Target, a DUF3368 domain-containing protein from Mucilaginibacter: MNNIVITEIQLAATFYRSGLLKYFNSDELAFHITDICYKHKILAINNDKLTAQKMVDAGLLKVVTLDESQMGEVDRLHHFYKPQFIVKTVTALVLAQQTGYKLLSQDDLLRETAAHDFKIRAINKGWLIEILVNEIRMMGETIDVDLVKQII

Starting minibinder: GLSPEEQAAMVEEVIDIADSFWQVARRNPNSTEEQRETLKRLAELLVDEIFADYGAENPEEFKDFSDEYIDAETDELKDEVERRFRRKQ

Modelled complex:
Amino acid sequence: MNNIVITEIQLAATFYRSGLLKYFNSDELAFHITDICYKHKILAINNDKLTAQKMVDAGLLKVVTLDESQMGEVDRLHHFYKPQFIVKTVTALVLAQQTGYKLLSQDDLLRETAAHDFKIRAINKGWLIEILVNEIRMMGETIDVDLVKQII
Amino acid sequence: GLSPEEQAAMVEEVIDIADSFWQVARRNPNSTEEQRETLKRLAELLVDEIFADYGAENPEEFKDFSDEYIDAETDELKDEVERRFRRKQ
């Protein structure tokens, strides 16, 4: 089971478009995003927004609402890390910390902080590609890794 | 510069995200004053951070905005946040 926290819908959308996710049902792989991160999408292109909605409808992207205790932790950590991480990014850190899920980010500082300060498994796109391709190959399927890397 | 449609979409996004904090308080009828103040503070910080983040990613689009305009829009959004938190009480 792969549970992956993201801070931006674009990360999930690019994996969906790559064709990698068709080998997994929602019980085997799901992206998780806080509602704050999900709603902060004006900078995303329309195709990413439409793809993210399809993923939500299919259960591949789960929009998570934090409770008041978790938001209290967001407040504490935001004060500690600012200006390095904004409120929405800290919501993703809190979600990943409390669930134990992997955190996917292209931000080196965020991954380093998550790993060192929170013991979160923090990965980038390349590492997630390797994880998923290996699992697909273990299913006996053939995958064009060069094409996937071009898309992602 | 942002078109009027792009400006309205940005404002709607900010309000929608700030509403997420209000909904946390709304879903808990036992929410304390301290918890509501924390959520309000986070929503107000979010307003500030979204404007800063958008400006950092799109400096050419923000060059035509005066500091007075940005401050006025930020204050109006914070006033809307405050109004939503007052209605729960």

All structures and outcomes here were model predictions, and none was tested experimentally.

The A9E+Q35N+D53E+E61D change to the binder was predicted to help binding, and this variant became the parent sequence. On helix 2, D53 had rested against target H40. The longer glutamate hydrogen-bonded to that histidine, touched target L43 and formed a salt bridge with target K88, so extra reach plausibly helped. N35 kept its predecessor's contact with target E68 and added a hydrogen bond, while E9 and D61 made no lasting contact. Binder I17 and L42 lost contact with target I36 and V74, respectively. No single replacement could be credited.

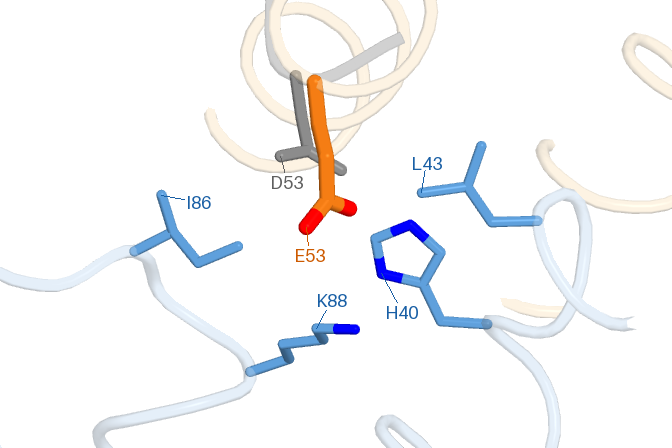
Binder D53E is shown with the old side chain gray, the new one orange, and target H40, L43, I86 and K88 blue. Here and below, any dashes link polar atoms that lie close in one sampled model; the description keeps to bonds found in a majority of the models.

Checked computationally, E9A+D48E looked like a wash, and the parent sequence stayed. Neither position 9 on helix 1 nor position 48 on helix 2 engaged the target before or after, although binder L42 regained target V74. This suggested that A9E had contributed little to the earlier gain.

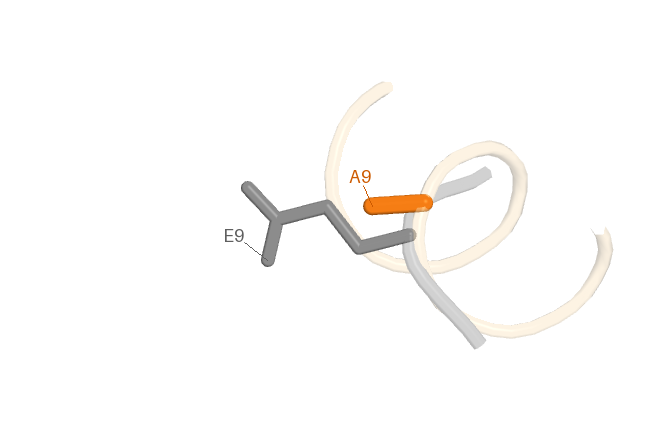
Binder E9A is shown with no target residue near enough to draw.

The predicted effect of F21L+L77E on binding was strongly favorable, and both replacements entered the parent sequence. On helix 1, F21 had lain against target I36 and M71, which the smaller leucine only grazed. Position 77, on helix 4, stayed out of contact. Elsewhere, binder I17 and L42 gained packing against target I36 and M71, respectively, and binder S20 hydrogen-bonded to target D35.

In exchange, binder M10 left target I42, and target K39 lost its salt bridge to binder D16 and its contact with binder I17. Removing the bulky ring may have let the helices settle more snugly, although its effect was not separated from that of L77E.

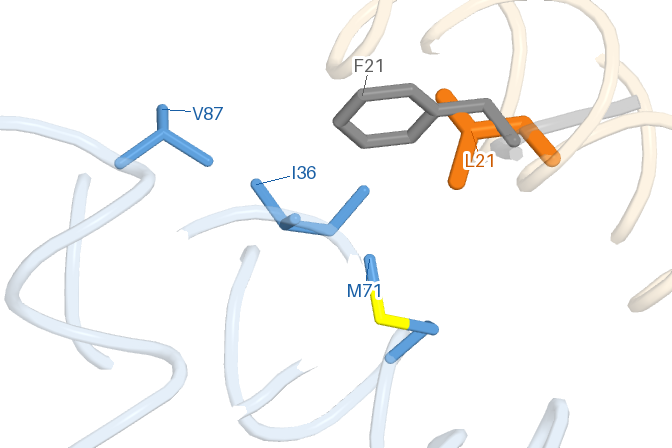
Binder F21L is shown beside target I36, M71 and V87.

With R41Q+Y54F, predicted affinity worsened sharply, and the variant was dropped. On helix 2, R41 had formed a salt bridge with target D75, and Y54 had leaned on target I42. The variant could not be placed reliably, so its contacts were unknown. Losing the charge pair was a plausible cause, but the missing tyrosine hydroxyl could also have mattered.

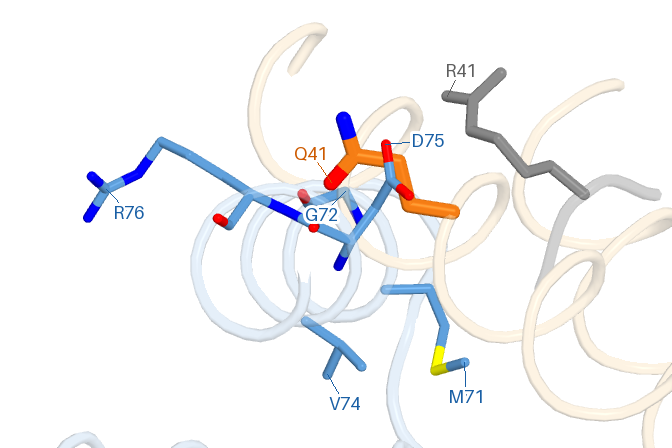
Binder R41Q is overlaid on the parent pose near target M71, V74 and D75.

The model indicated that R27M+L42F+L45K+Y54I greatly weakened the interface, so the parent sequence stood. On helix 1, R27 had hydrogen-bonded to the backbone of target L66, whereas methionine, lacking a side-chain donor, merely brushed target T65. On helix 2, F42 added target V74 to its contacts, K45 traded packing against target H78 for a salt bridge with target D75, and I54 still met target I42. Binder I17, V24 and E53 lost packing against target I36, M71 and I42, respectively. The new contacts apparently could not offset these losses.

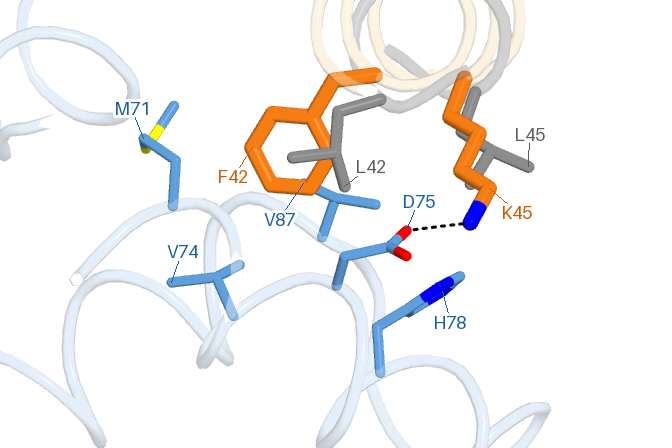
Binder L42F+L45K is shown with target M71, V74, D75, H78 and V87.

The I17L+V24F+L46K+E53R change was predicted to hurt binding badly and was discarded, having yielded no dependable complex. Binder I17 and L46 had shared target I36, L46 had also met target V87 and K88, and V24 had fitted against target D67, E68 and M71. Positive charges at 46 and 53 may have repelled target K88, formerly the partner of E53, while phenylalanine may have crowded position 24.

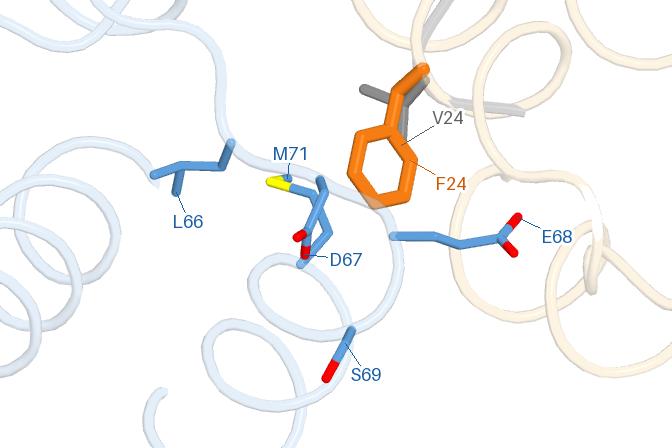
Binder V24F is overlaid on the parent pose near target D67, E68 and M71.

On computational testing, I17E+L42V+E49R+Y54K looked like a major downgrade and was not kept. Its placement was uncertain. In the parent sequence, E49 on helix 2 had lain against target I86 and V87 and hydrogen-bonded to the V87 backbone. An arginine side chain could not accept such a bond. The variant also put charges where binder I17 and Y54 had met target isoleucines, and shortened L42, offering several possible causes.

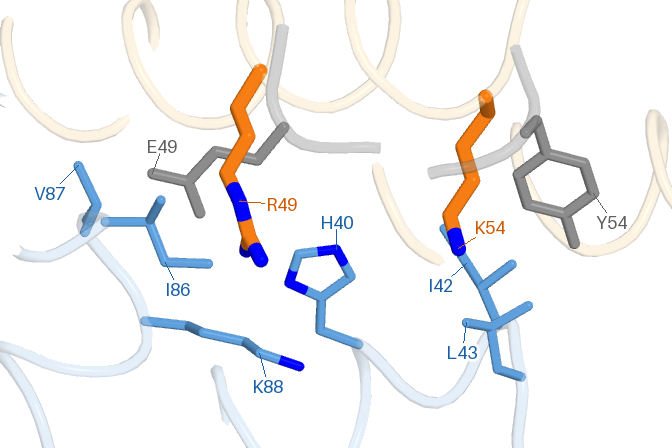
Binder E49R+Y54K is overlaid on the parent pose near target I42, V87 and K88.

The computed effect of N28R+E49G on binding was severely detrimental, leaving the parent sequence unchanged. No trustworthy arrangement emerged. N28, in the loop between helices 1 and 2, had hydrogen-bonded to target E68. Arginine might have suited that acid in charge but not in length, while glycine removed the side chain that had reached target V87 and may have loosened helix 2.

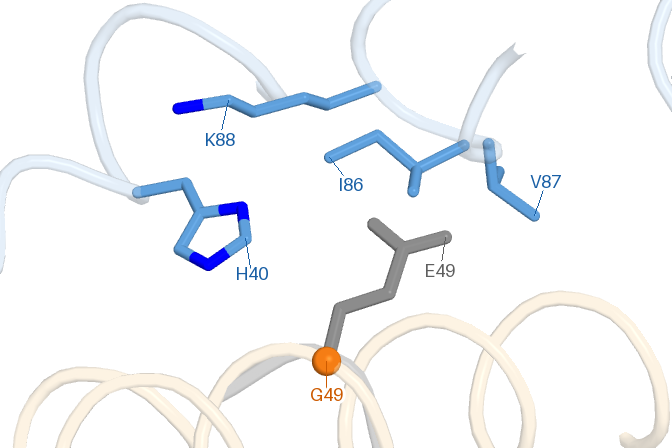
Binder E49G is overlaid on the parent pose near target I86, V87 and K88.

For L39A+L46N+E49K+I50V, modelled affinity fell steeply, and the variant was set aside without a settled binding position. Along helix 2, L39 had contacted target E68 and M71, L46 had covered target I36 and V87, and I50 had met target H40. Smaller or more polar side chains probably eroded this nonpolar face, and K49 would have brought a like charge near target K88.

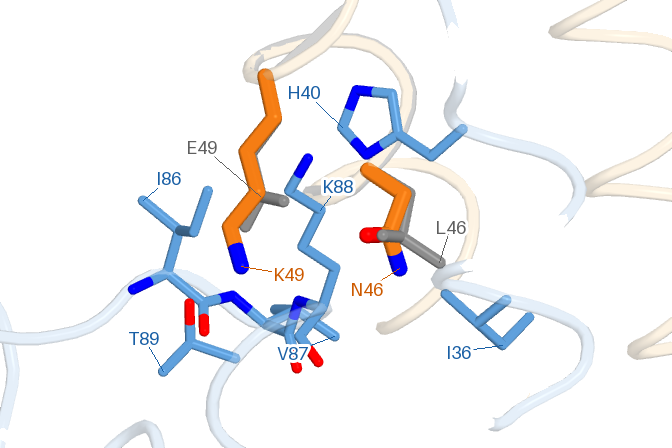
Binder L46N+E49K is overlaid on the parent pose near target I36, V87 and K88.

According to the model, E13K+L39F+L46E+E49Q weakened the interface drastically, and it was not retained. Its contacts could not be assigned. On helix 1, E13 had hydrogen-bonded to the backbone of target I42, a role lysine was unlikely to inherit. Like lysine and asparagine before it, glutamate at 46 seemed poorly matched to nonpolar target I36 and V87, even with target K88 nearby.

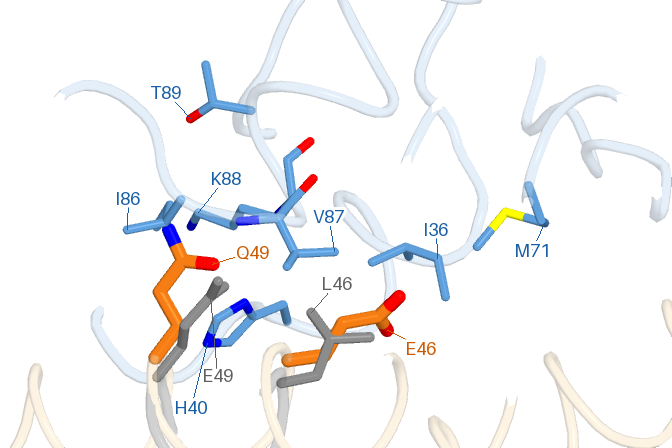
Binder L46E+E49Q is overlaid on the parent pose near target I36, V87 and K88.

The R41L+E49N change hurt predicted binding severely and was rejected. No reliable complex was obtained, but both replacements altered polar anchors on helix 2. Leucine could not reproduce the salt bridge to target D75, and the shorter, neutral asparagine may have failed to reach the backbone of target V87.

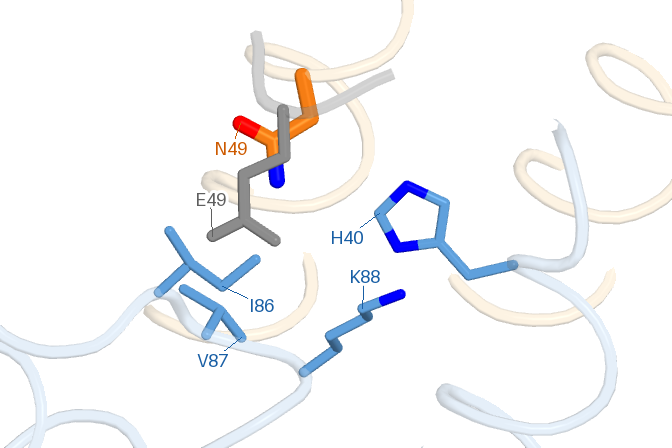
Binder E49N is overlaid on the parent pose near target I86, V87 and K88.

Assessed by computation, L45F+I50K appeared far inferior to the parent sequence, which was kept. The variant's orientation was unresolved. On helix 2, L45 had nestled against target H78 and V87, and I50 against target H40. A rigid ring may have fitted the first site poorly, and partly burying a lysine at the second may have been costly.

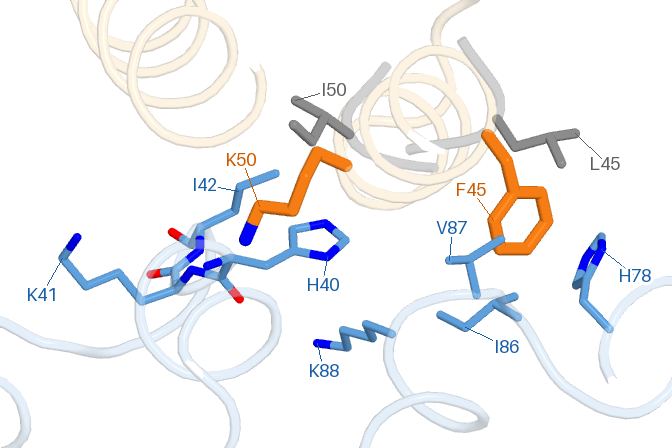
Binder L45F+I50K is overlaid on the parent pose near target H40, H78 and V87.

The modelled effect of E13K+V24Q+R27L+N35V on binding was highly unfavorable, and the variant, lacking a credible placement, went no further. Binder E13 and R27 had hydrogen-bonded to the target backbone at I42 and L66, and binder N35 to target E68. Leucine and valine side chains could form no such bonds, while glutamine at 24 added polarity beside target M71. Any of these might have contributed.

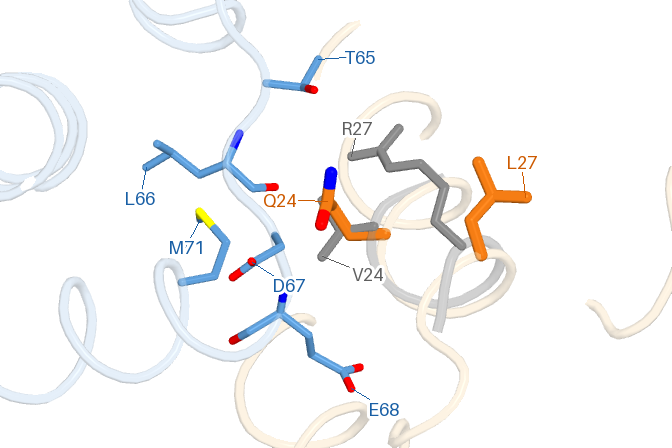
Binder V24Q+R27L is overlaid on the parent pose near target L66, E68 and M71.

With R27Y+L45I+E49P+E53H, expected affinity dropped far below that of the parent sequence, which remained in place. No clear binding mode emerged. Proline probably distorted helix 2 besides removing the carboxylate that had met target V87, and a mostly neutral histidine was a poor substitute for binder E53 opposite target K88.

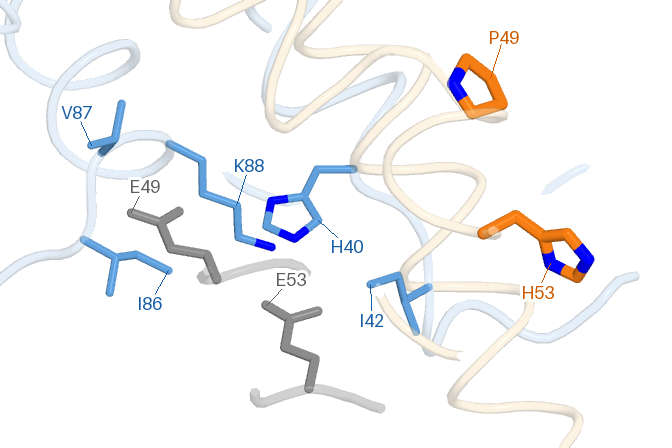
Binder E49P+E53H is overlaid on the parent pose near target H40, V87 and K88.

The model suggested that E49P+I50T left the interface much weaker, and it was not adopted. The binder sat differently on the target. Position 49 lost target I86 and V87, position 50 lost target H40, and neither found a stable new partner. A proline-disrupted helix beside a smaller, more polar residue could have explained the shift.

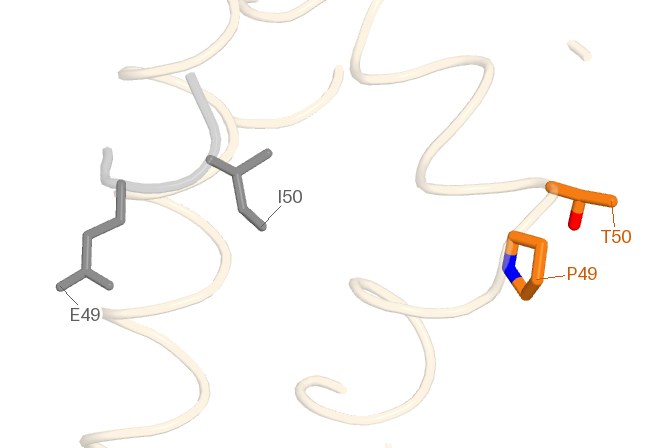
Binder E49P+I50T is shown with the old binder overlaid on the new pose and no target residue near enough to draw.

The E13D+D16L+L42M+E49R change was computed to hurt binding greatly and was abandoned, its geometry uncertain. Aspartate kept the charge at 13 but may have fallen short of the target I42 backbone. Leucine at 16 removed an acid beside target K39, methionine reshaped the side chain facing target M71 and V87, and arginine again reversed the charge at 49.

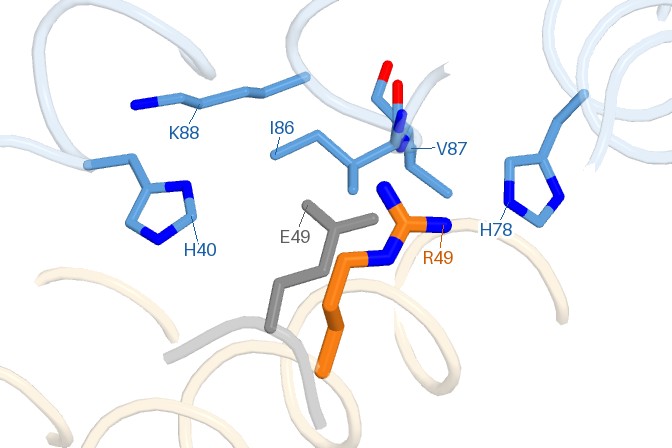
Binder E49R is overlaid on the parent pose near target H78, I86, V87 and K88.

In the calculations, R41W+L42G+L45M+L46H looked like a large downgrade and was not carried forward. No convincing complex formed. Tryptophan removed the charge that had paired with target D75, and the replaced leucines had all contacted target V87. Glycine and histidine in particular probably broke up that nonpolar patch on helix 2.

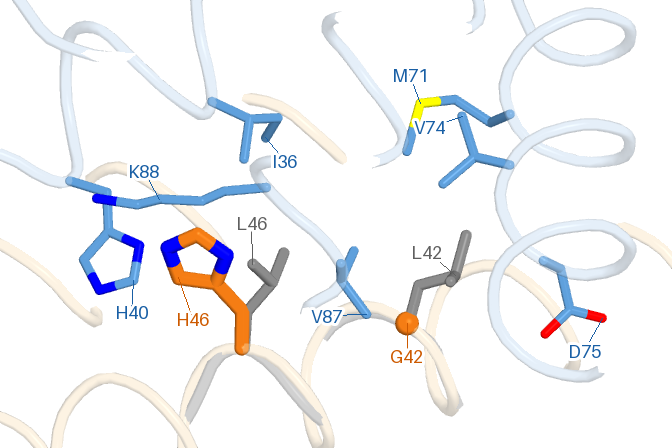
Binder L42G+L46H is overlaid on the parent pose near target I36, M71 and V87.

The best design overall carried A9E+F21L+Q35N+D53E+E61D+L77E. It was predicted to bind far better than the start, with a confidently modelled interface.

Its sequence: GLSPEEQAEMVEEVIDIADSLWQVARRNPNSTEENRETLKRLAELLVDEIFAEYGAENPEDFKDFSDEYIDAETDEEKDEVERRFRRKQ

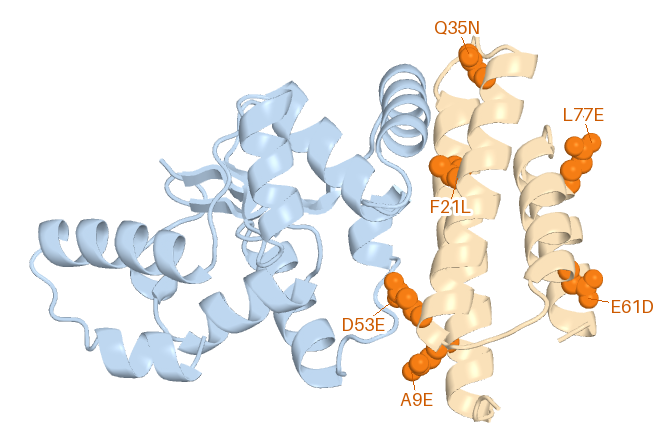
The whole final complex is shown with the target pale blue, the binder pale orange, and side chains differing from the start as orange spheres.

The predictions favored an aliphatic face on binder helices 1 and 2: I17 and L46 against target I36; V24, L39 and L42 against target M71; and L42, L45 and L46 around target V87. Binder I50 and Y54 extended the packing to target H40 and I42. Leucine was preferred to phenylalanine at 21, at least alongside L77E.

Around this face, they favored binder glutamates at 13 and 49 for the target backbone at I42 and V87, and at 53 for target H40 and K88. Binder arginines at 27 and 41 served the target L66 backbone and D75, while small polar residues met target D35 (binder S20) and E68 (binder N28, S31 and N35).

They disfavored variants that neutralized or reversed these charges, put polar or bulky aromatic groups on the aliphatic face, or introduced glycine or proline into helix 2. Every variant lacking binder E49 fared far worse, but replacements always came in combination, so each positional preference remained an inference.